The target was bacterial arsenate reductase: MRVGEEVSAGKVKIGAEEALELARSVSKILVARGKKLVEFDMRRSPPPDDELLGLILGRSGTLRAPAIRTGKTLLVGFNEEAYRRVFG

The starting nanobody, numbered sequentially rather than by an antibody scheme, was: QVQLVESGGGMVQPGGSLRLSCAASGFTFSDSIFSWVRRAPGKGPEWVSTIFPDSSEIYYADSVKGRFTISRDNAKNTLYLQMNSLKPEDTALYYCARLSGDLIFEGGTIHWGQGTQVTVSS

Folding the sequences together gives this model.
């Protein structure tokens, strides 16, 4: 927990390079694709960087909102099933 | 130490309203992602709603859309759930949950309060 760090929590922009570093720091990525949920096993079968970026970056070239990292799982975009897994 | 204390539960008739509160301390409230989660008798936890910092992202389970509104007051370190048009199936113990992880930092865990009981019956 980062007590006292107030800078731009709700306005942080994460570009392609930082997004890839974040993706490499987790073992699993859950990416919302409309109603569908795409899951990547980053330890056993990570996708090529371009494929991953195509799914996790938005139109501005920054990480799609909303995004959550909890433990070794990264959630990108909103998907009810993914949120049920994290919170349920 | 992280503390989350829910309040505002009670008994209400179908069609009624309640406003739940969650008082938070021991962490930077404005940077945290919060959820409401409920547990009906004999059932496991059911995700209800999530709110991101500065209220820029808000999501609801389909079962409560249009009836429940999550909100936060960062000045008061308090999370709210306004529940309208309550139904018997909304009867549950309601918990606020804080996810300590964020986009940039590792170590996310879910911290829970003790819950506040909502009972909807005639």
């Amino acid at each position: 927990m980062r007590v006292g760090e107030e800078v731009s929590a709700g306005k942080v922009k994460i570009g392609a390079e930082e997004a890839l570093e974040l993706a490499r720091s987790v073992s699993k990525i859950l990416v919302a694709r409309g109603k569908k949920l795409v899951e990547f096993d980053m330890r056993r079968s990570p996708p090529p960087d371009d494929e991953l970026l195509g799914l996790i970056l938005g139109r501005s070239g920054t990480l799609r909102a909303p995004a959550i990292r909890t433990g070794k799982t990264l959630l990108v975009g909103f998907n009810e099933e993914a949120y049920r897994r994290v919170f349920g | 130490q992280v503390q989350l204390v829910e309040s505002g539960g009670g008994m209400v008739q179908p069609g009624g309203s309640l406003r739940l509160s969650c008082a938070a301390s021991g962490f930077t409230f404005s940077d945290s992602i919060f959820s409401w989660v409920r547990r009906a008798p004999g059932k496991g936890p059911e995700w209800v709603s999530t709110i991101f910092p500065d209220s820029s992202e808000i999501y609801y389970a389909d079962s409560v859309k249009g009836r429940f509104t999550i909100s936060r007051d960062n000045a008061k370190n308090t999370l709210y759930l306004q529940m309208n048009s309550l139904k018997p199936e909304d009867t549950a113990l309601y918990y606020c949950a804080r996810l300590s992880g964020d986009l940039i930092f590792e170590g996310g865990t879910i911290h829970w309060g003790q819950g506040t009981q909502v009972t909807v019956s005639s």

All structures and outcomes here were computed predictions, and none was tested by experiment.

The first mutant had lysine in place of Phe52 in CDR2 and tryptophan in place of Asp102 in CDR3. Predicted affinity turned out lower than for the starting design, which remained the incumbent. Phe52 had rested on the target's Pro66 and Ile68, while Asp102 had no steady partner. A charge probably suited that nonpolar patch poorly, but the mutant could not be placed reliably enough to tell.

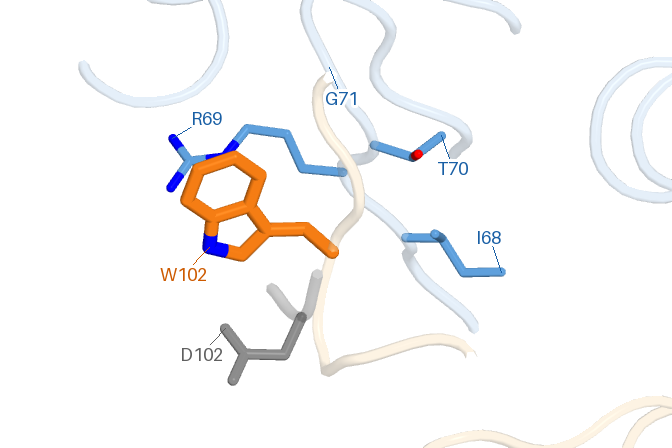
Tryptophan in place of Asp102, overlaid on the earlier pose near target Ile68 to Gly71, with the old side chain gray, the new one orange and target residues blue. Each close-up shows one of several predicted models, with close polar atoms joined by dashes; some don't hold up in repeat predictions, and the text doesn't count them.

With serine in place of Thr28 in CDR1, and histidine in place of Leu99 and tyrosine in place of Phe105 in CDR3, the nanobody was expected to bind less avidly than the incumbent. Leu99 had packed against target Ile68 and Phe87, and Phe105 against target Arg2 and Glu5; Thr28 had no regular contact. The new pose was uncertain, though polar histidine plausibly matched leucine's greasy partners badly.

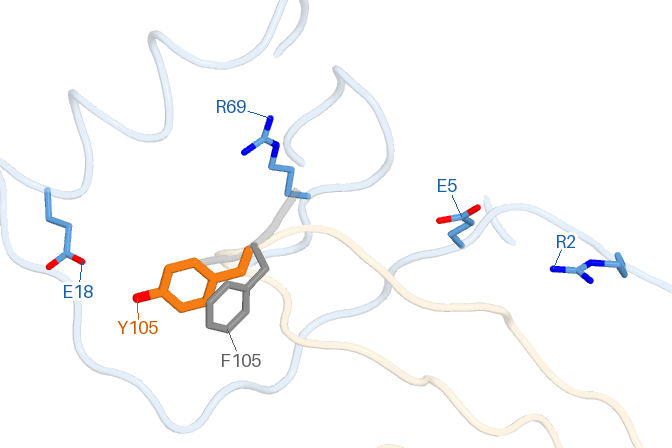
Tyrosine in place of Phe105, with target Arg2, Glu5, Glu18 and Arg69.

When phenylalanine in place of Gly26 and tryptophan in place of Ser35 were introduced in CDR1, with phenylalanine in place of Tyr59 in CDR2, the modelled complex was weaker. Its geometry was unresolved. Gly26 had made no lasting contact, and Tyr59 had covered target Pro66 and Phe78. Little Ser35 already reached target Phe87, so an indole may not have fitted.

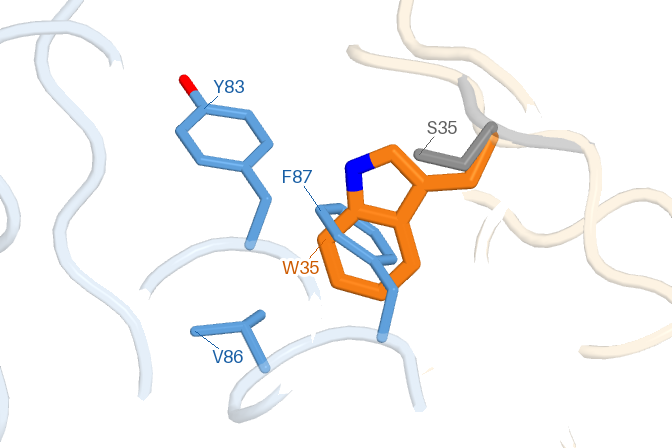
Tryptophan in place of Ser35, overlaid on the earlier pose, with target Tyr83, Val86 and Phe87.

Once alanine in place of Gly26 and leucine in place of CDR3's Ile110 were introduced, the predicted interaction weakened. Only Ile110 had engaged the target, at Val86 and Phe87. Leucine kept the hydrophobicity but moved the branch point, while alanine restricted the CDR1 backbone. Without a trustworthy pose, either could have been responsible.

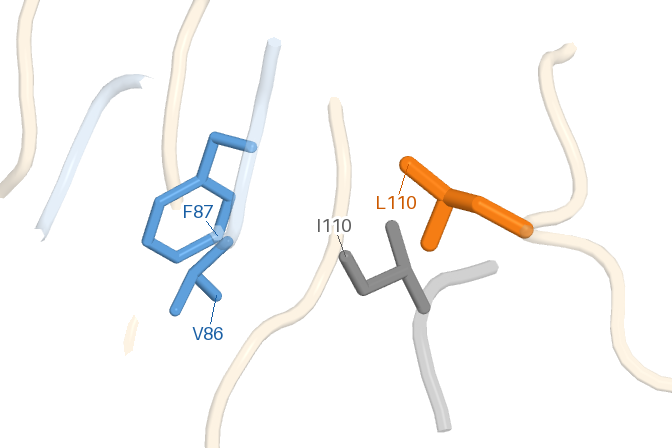
Leucine in place of Ile110, overlaid on the earlier pose, with target Val86 and Phe87.

Proline in place of Asp102 and aspartate in place of Gly107, both in CDR3, yielded a binder predicted to grip more firmly, and it became the incumbent. Position 102 had no steady contact before or after, and the previously unengaged position 107 now just grazed target Gly71, so the contacts explained little. The pose shifted, perhaps because gaining a proline and losing a glycine constrained the loop.

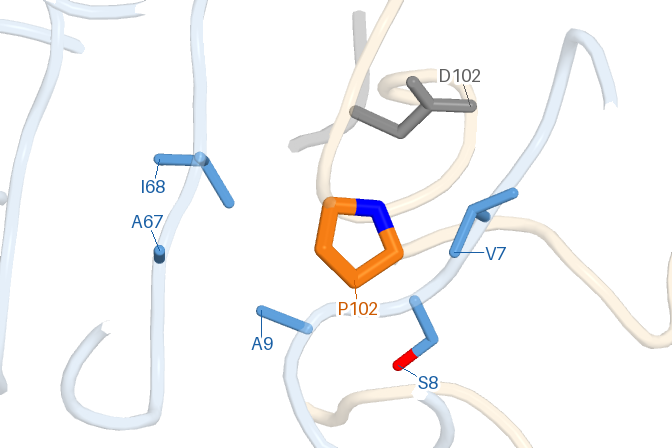
Proline in place of Asp102, with target Val7, Ser8, Ala9, Ala67 and Ile68.

The mutant with phenylalanine in place of Ile33 in CDR1, methionine in place of Phe52 and valine in place of Ile104 in CDR3 was expected to bind far less tightly than the new incumbent. Ile33 had brushed target Ile68, and Ile104 target Arg69. No dependable arrangement emerged, but removing the ring at 52 while enlarging residue 33 could have disturbed packing around target Pro66 and Ile68.

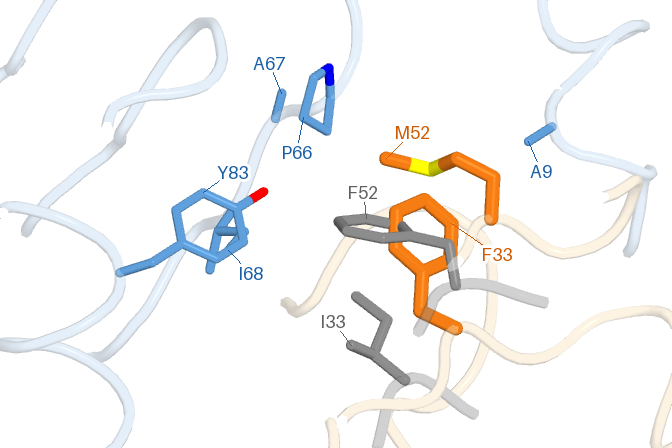
Methionine in place of Phe52 and phenylalanine in place of Ile33, with target Pro66, Ile68 and Tyr83.

With phenylalanine in place of Ser35 and valine in place of Tyr59, computed affinity came out lower. The binding mode was unclear. A ring at 35 may again have crowded target Phe87, and valine may have been too short to reach target Pro66 and Phe78 as tyrosine had.

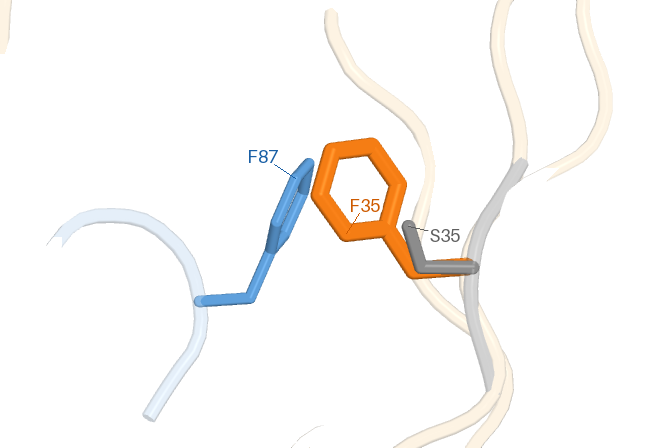
Phenylalanine in place of Ser35, overlaid on the earlier pose, with target Phe87.

The binder with asparagine in place of Phe52 and aspartate in place of Pro102 was predicted to bind less avidly than the incumbent. It had no well-defined pose. A small amide seemed a poor substitute for the ring lying on target Pro66 and Ile68, and although Pro102 had no stable partner, its reversion may have loosened CDR3.

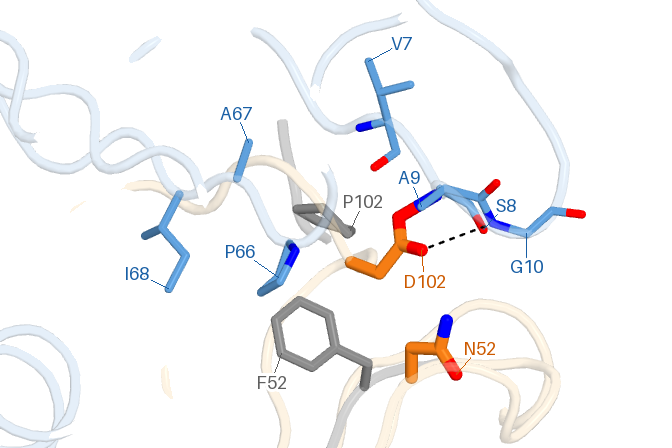
Aspartate in place of Pro102 and asparagine in place of Phe52, with target Val7 to Gly10 and Pro66 to Ile68.

When serine in place of CDR1's Asp31 and arginine in place of Leu99 were introduced, the modelled complex was far weaker. Asp31 had sat near the like-charged target Glu6, so serine might have eased a repulsion. Leu99, however, had leaned on target Ile68, where burying a long, charged side chain was probably costly. The mutant's placement was too doubtful to confirm this.

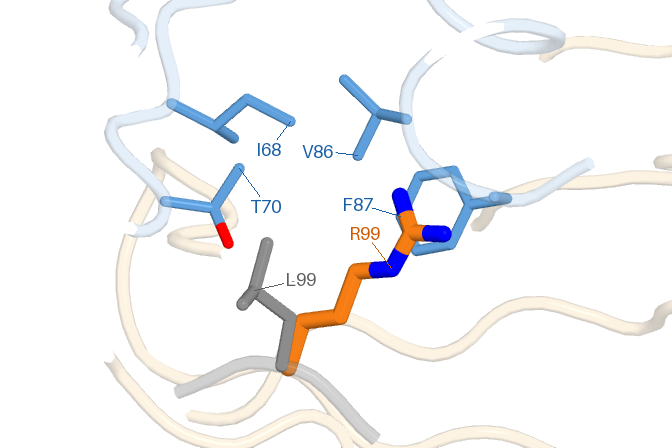
Arginine in place of Leu99, overlaid on the earlier pose, with target Ile68, Thr70, Val86 and Phe87.

Once tyrosine stood in place of Asp31, and aspartate in place of both Ile104 and Ile110, the computed interaction weakened sharply. No convincing pose remained. Position 31 lost its charge near target Glu6, and Ile104 had only skimmed target Arg69. Ile110 had packed against target Phe87, making a carboxylate beside that ring the likeliest liability.

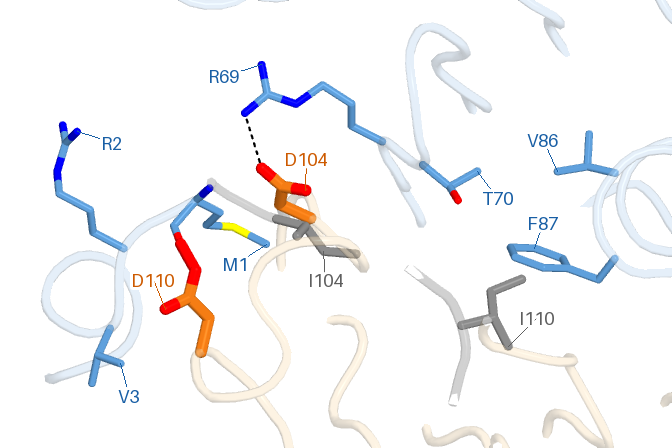
Aspartate in place of Ile104 and Ile110, with target Arg2, Arg69, Thr70, Val86 and Phe87.

Aspartate in place of Tyr59 and leucine in place of CDR3's Gly108 gave a binder expected to hold the target less firmly than the incumbent. Its new contacts could not be established. Aspartate offered little nonpolar surface for target Pro66 and Phe78. Gly108 had made a backbone hydrogen bond with target Thr70, a close approach that a side chain might have obstructed.

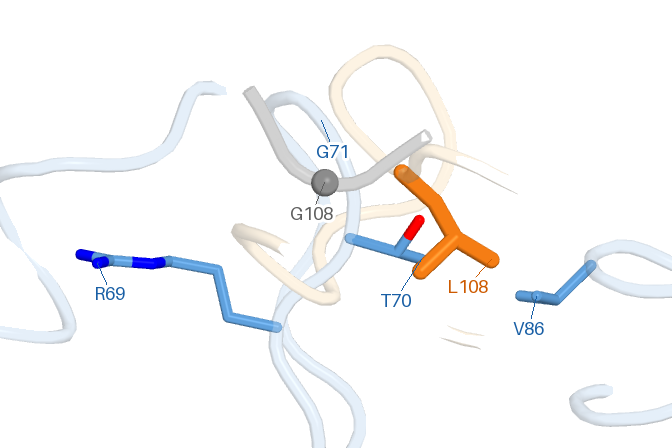
Leucine in place of Gly108, overlaid on the earlier pose, with target Arg69, Thr70, Gly71 and Val86.

The mutant with asparagine in place of Asp31 and tyrosine in place of Ser35 was predicted to bind far less tightly than the incumbent. Removing a negative charge near target Glu6 looked harmless, so suspicion fell on another aromatic where serine had met target Phe87. The pose was unreliable, however, and neither mutation was tried alone.

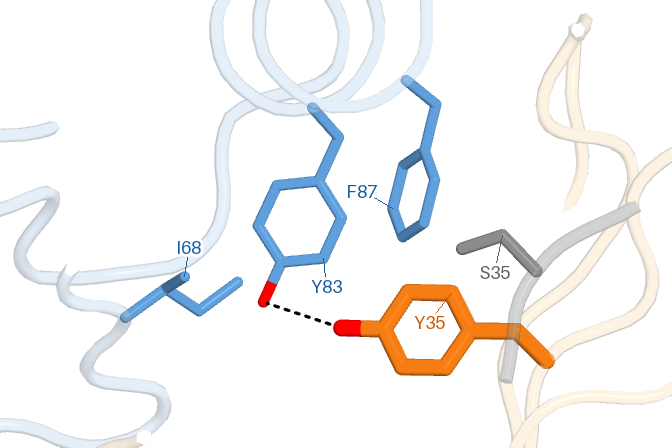
Tyrosine in place of Ser35, with target Ile68, Tyr83 and Phe87.

With tyrosine in place of Asp54 and lysine in place of Tyr59, both in CDR2, predicted affinity turned out higher, and both mutations were carried forward. Asp54 had formed a salt bridge with target Lys11, whereas Tyr54 lightly touched target Ser8. Lys59 kept the packing against target Pro66 and Phe78, presumably through its methylene groups. Trading a salt bridge for a glancing contact did not readily explain the gain.

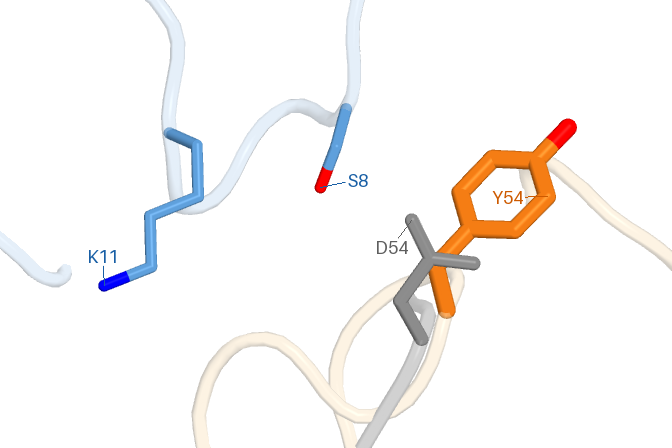
Tyrosine in place of Asp54, with target Ser8 and Lys11.

The binder with aspartate in place of Tyr54 and serine in place of CDR3's Gly101 was expected to bind far less avidly than this incumbent. Tyr54 had scarcely reached target Ser8, Gly101 had no consistent partner, and the mutant had no credible pose. The contacts did not account for so large a drop, though it fitted a preference for tyrosine at 54.

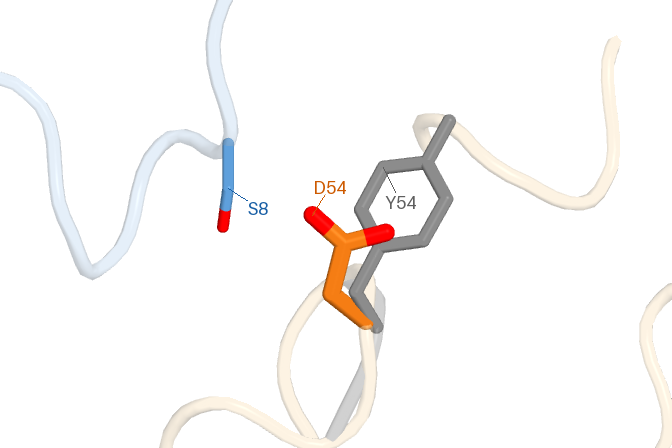
Aspartate in place of Tyr54, overlaid on the earlier pose, with target Ser8.

When glycine in place of Phe52 and aspartate in place of Ser56 were introduced in CDR2, the computed complex was much weaker. Its structure was uncertain. Ser56 had merely grazed target Gly10 and Lys11, so the larger cost probably came from stripping away the ring that covered target Pro66 and Ile68.

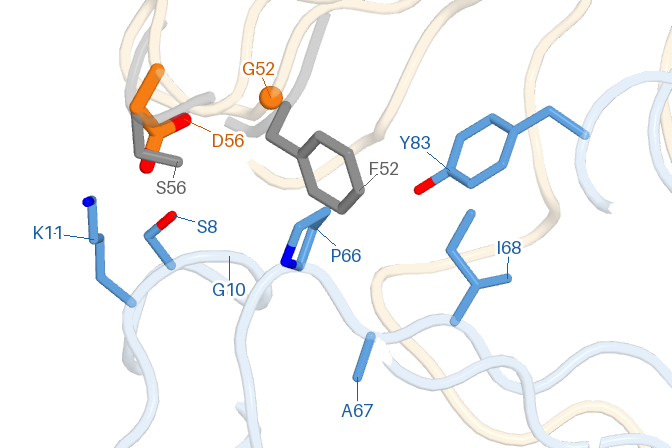
Glycine in place of Phe52 and aspartate in place of Ser56, overlaid on the earlier pose, with target Gly10, Lys11, Pro66 and Ile68.

Once glycine in place of Phe52 was combined with proline in place of both Phe105 and Asp107, the predicted interaction weakened greatly. Phe105 by then had no steady contact, and Asp107 only brushed target Arg69 and Gly71. The ring over target Pro66 and Ile68 was missing again, and the prolines may have distorted CDR3, though there was no firm pose to inspect.

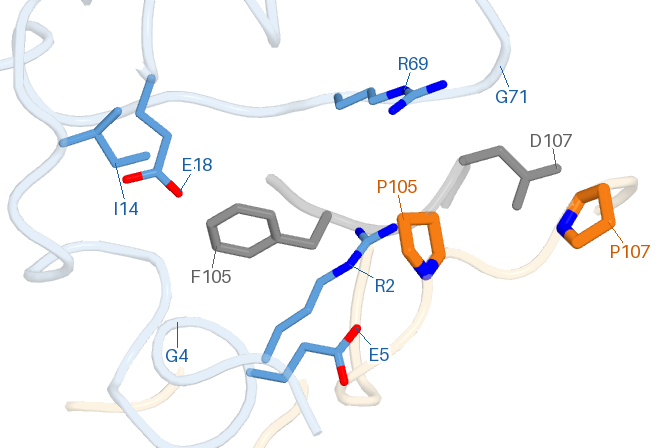
Proline in place of Phe105 and Asp107, with target Arg2, Glu5, Ile14, Arg69 and Gly71.

Tyrosine in place of Lys59, serine in place of Gly101 and glycine in place of Ile104 yielded a binder predicted to grip more firmly than the incumbent, and all three were kept. Tyr59 lay on target Pro66 and Phe78, as lysine had. Position 104 exchanged packing on target Ile14 for a backbone hydrogen bond with target Arg69, which Ser101 now lightly touched. Nearby, the binder's Ser100 gained a backbone-to-backbone hydrogen bond with that arginine, and Pro102 settled against target Leu63 and Ile68, while the binder's Glu57 left target Pro66. Glycine may have let CDR3 lie closer, but no mutant isolated its effect.

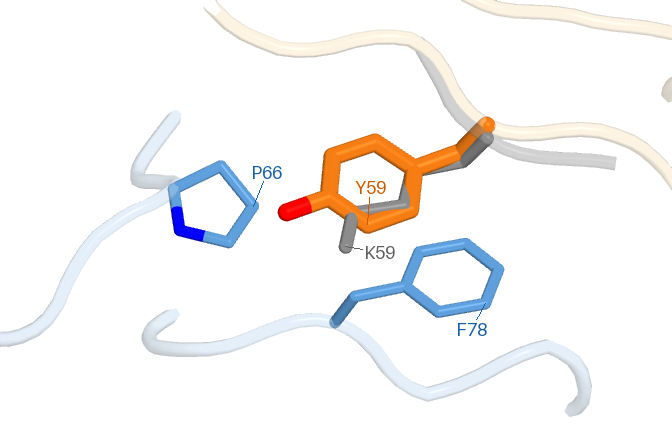
Tyrosine in place of Lys59, with target Pro66 and Phe78.

That mutant was the best overall, ranking far above the start in predicted binding: QVQLVESGGGMVQPGGSLRLSCAASGFTFSDSIFSWVRRAPGKGPEWVSTIFPYSSEIYYADSVKGRFTISRDNAKNTLYLQMNSLKPEDTALYYCARLSSPLGFEDGTIHWGQGTQVTVSS

It differed from the start by carrying Tyr54, Ser101, Pro102, Gly104 and Asp107, and its interface was modelled with moderate confidence.

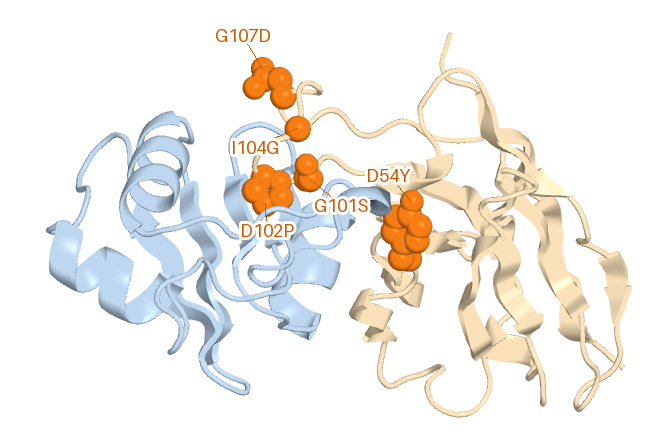
The whole final complex, with the target pale blue, the binder pale orange and side chains that differ from the start as orange spheres.

Because mutations always came in groups, the preferences at single positions remained inferences. Chiefly, the predictions favored nonpolar cover for the target's Pro66, Ile68, Phe78, Tyr83 and Phe87. The binder's framework Trp47, never varied, spanned the last three, and its Val37, Leu99, Ile110 and Trp112 gathered around target Phe87 alongside small Ser35. The binder's Ile33 and Phe52 covered target Ile68, and position 59 accepted tyrosine or lysine, both long enough to reach target Pro66 and Phe78. Tyrosine, ending against target Ala9, seemed preferable to aspartate at 54.

In CDR3, the predictions favored a loop that could lie along the target's strand around Arg69, with proline at 102, backbone hydrogen bonds from Ser100, Gly104 and Gly108 to target Arg69 and Gly71, and a salt bridge from Asp107 to that arginine. They argued against aromatic bulk at binder position 35, loss of the ring at 52, short side chains at 59, polar or charged residues at 99 and 110, and a large side chain at 108.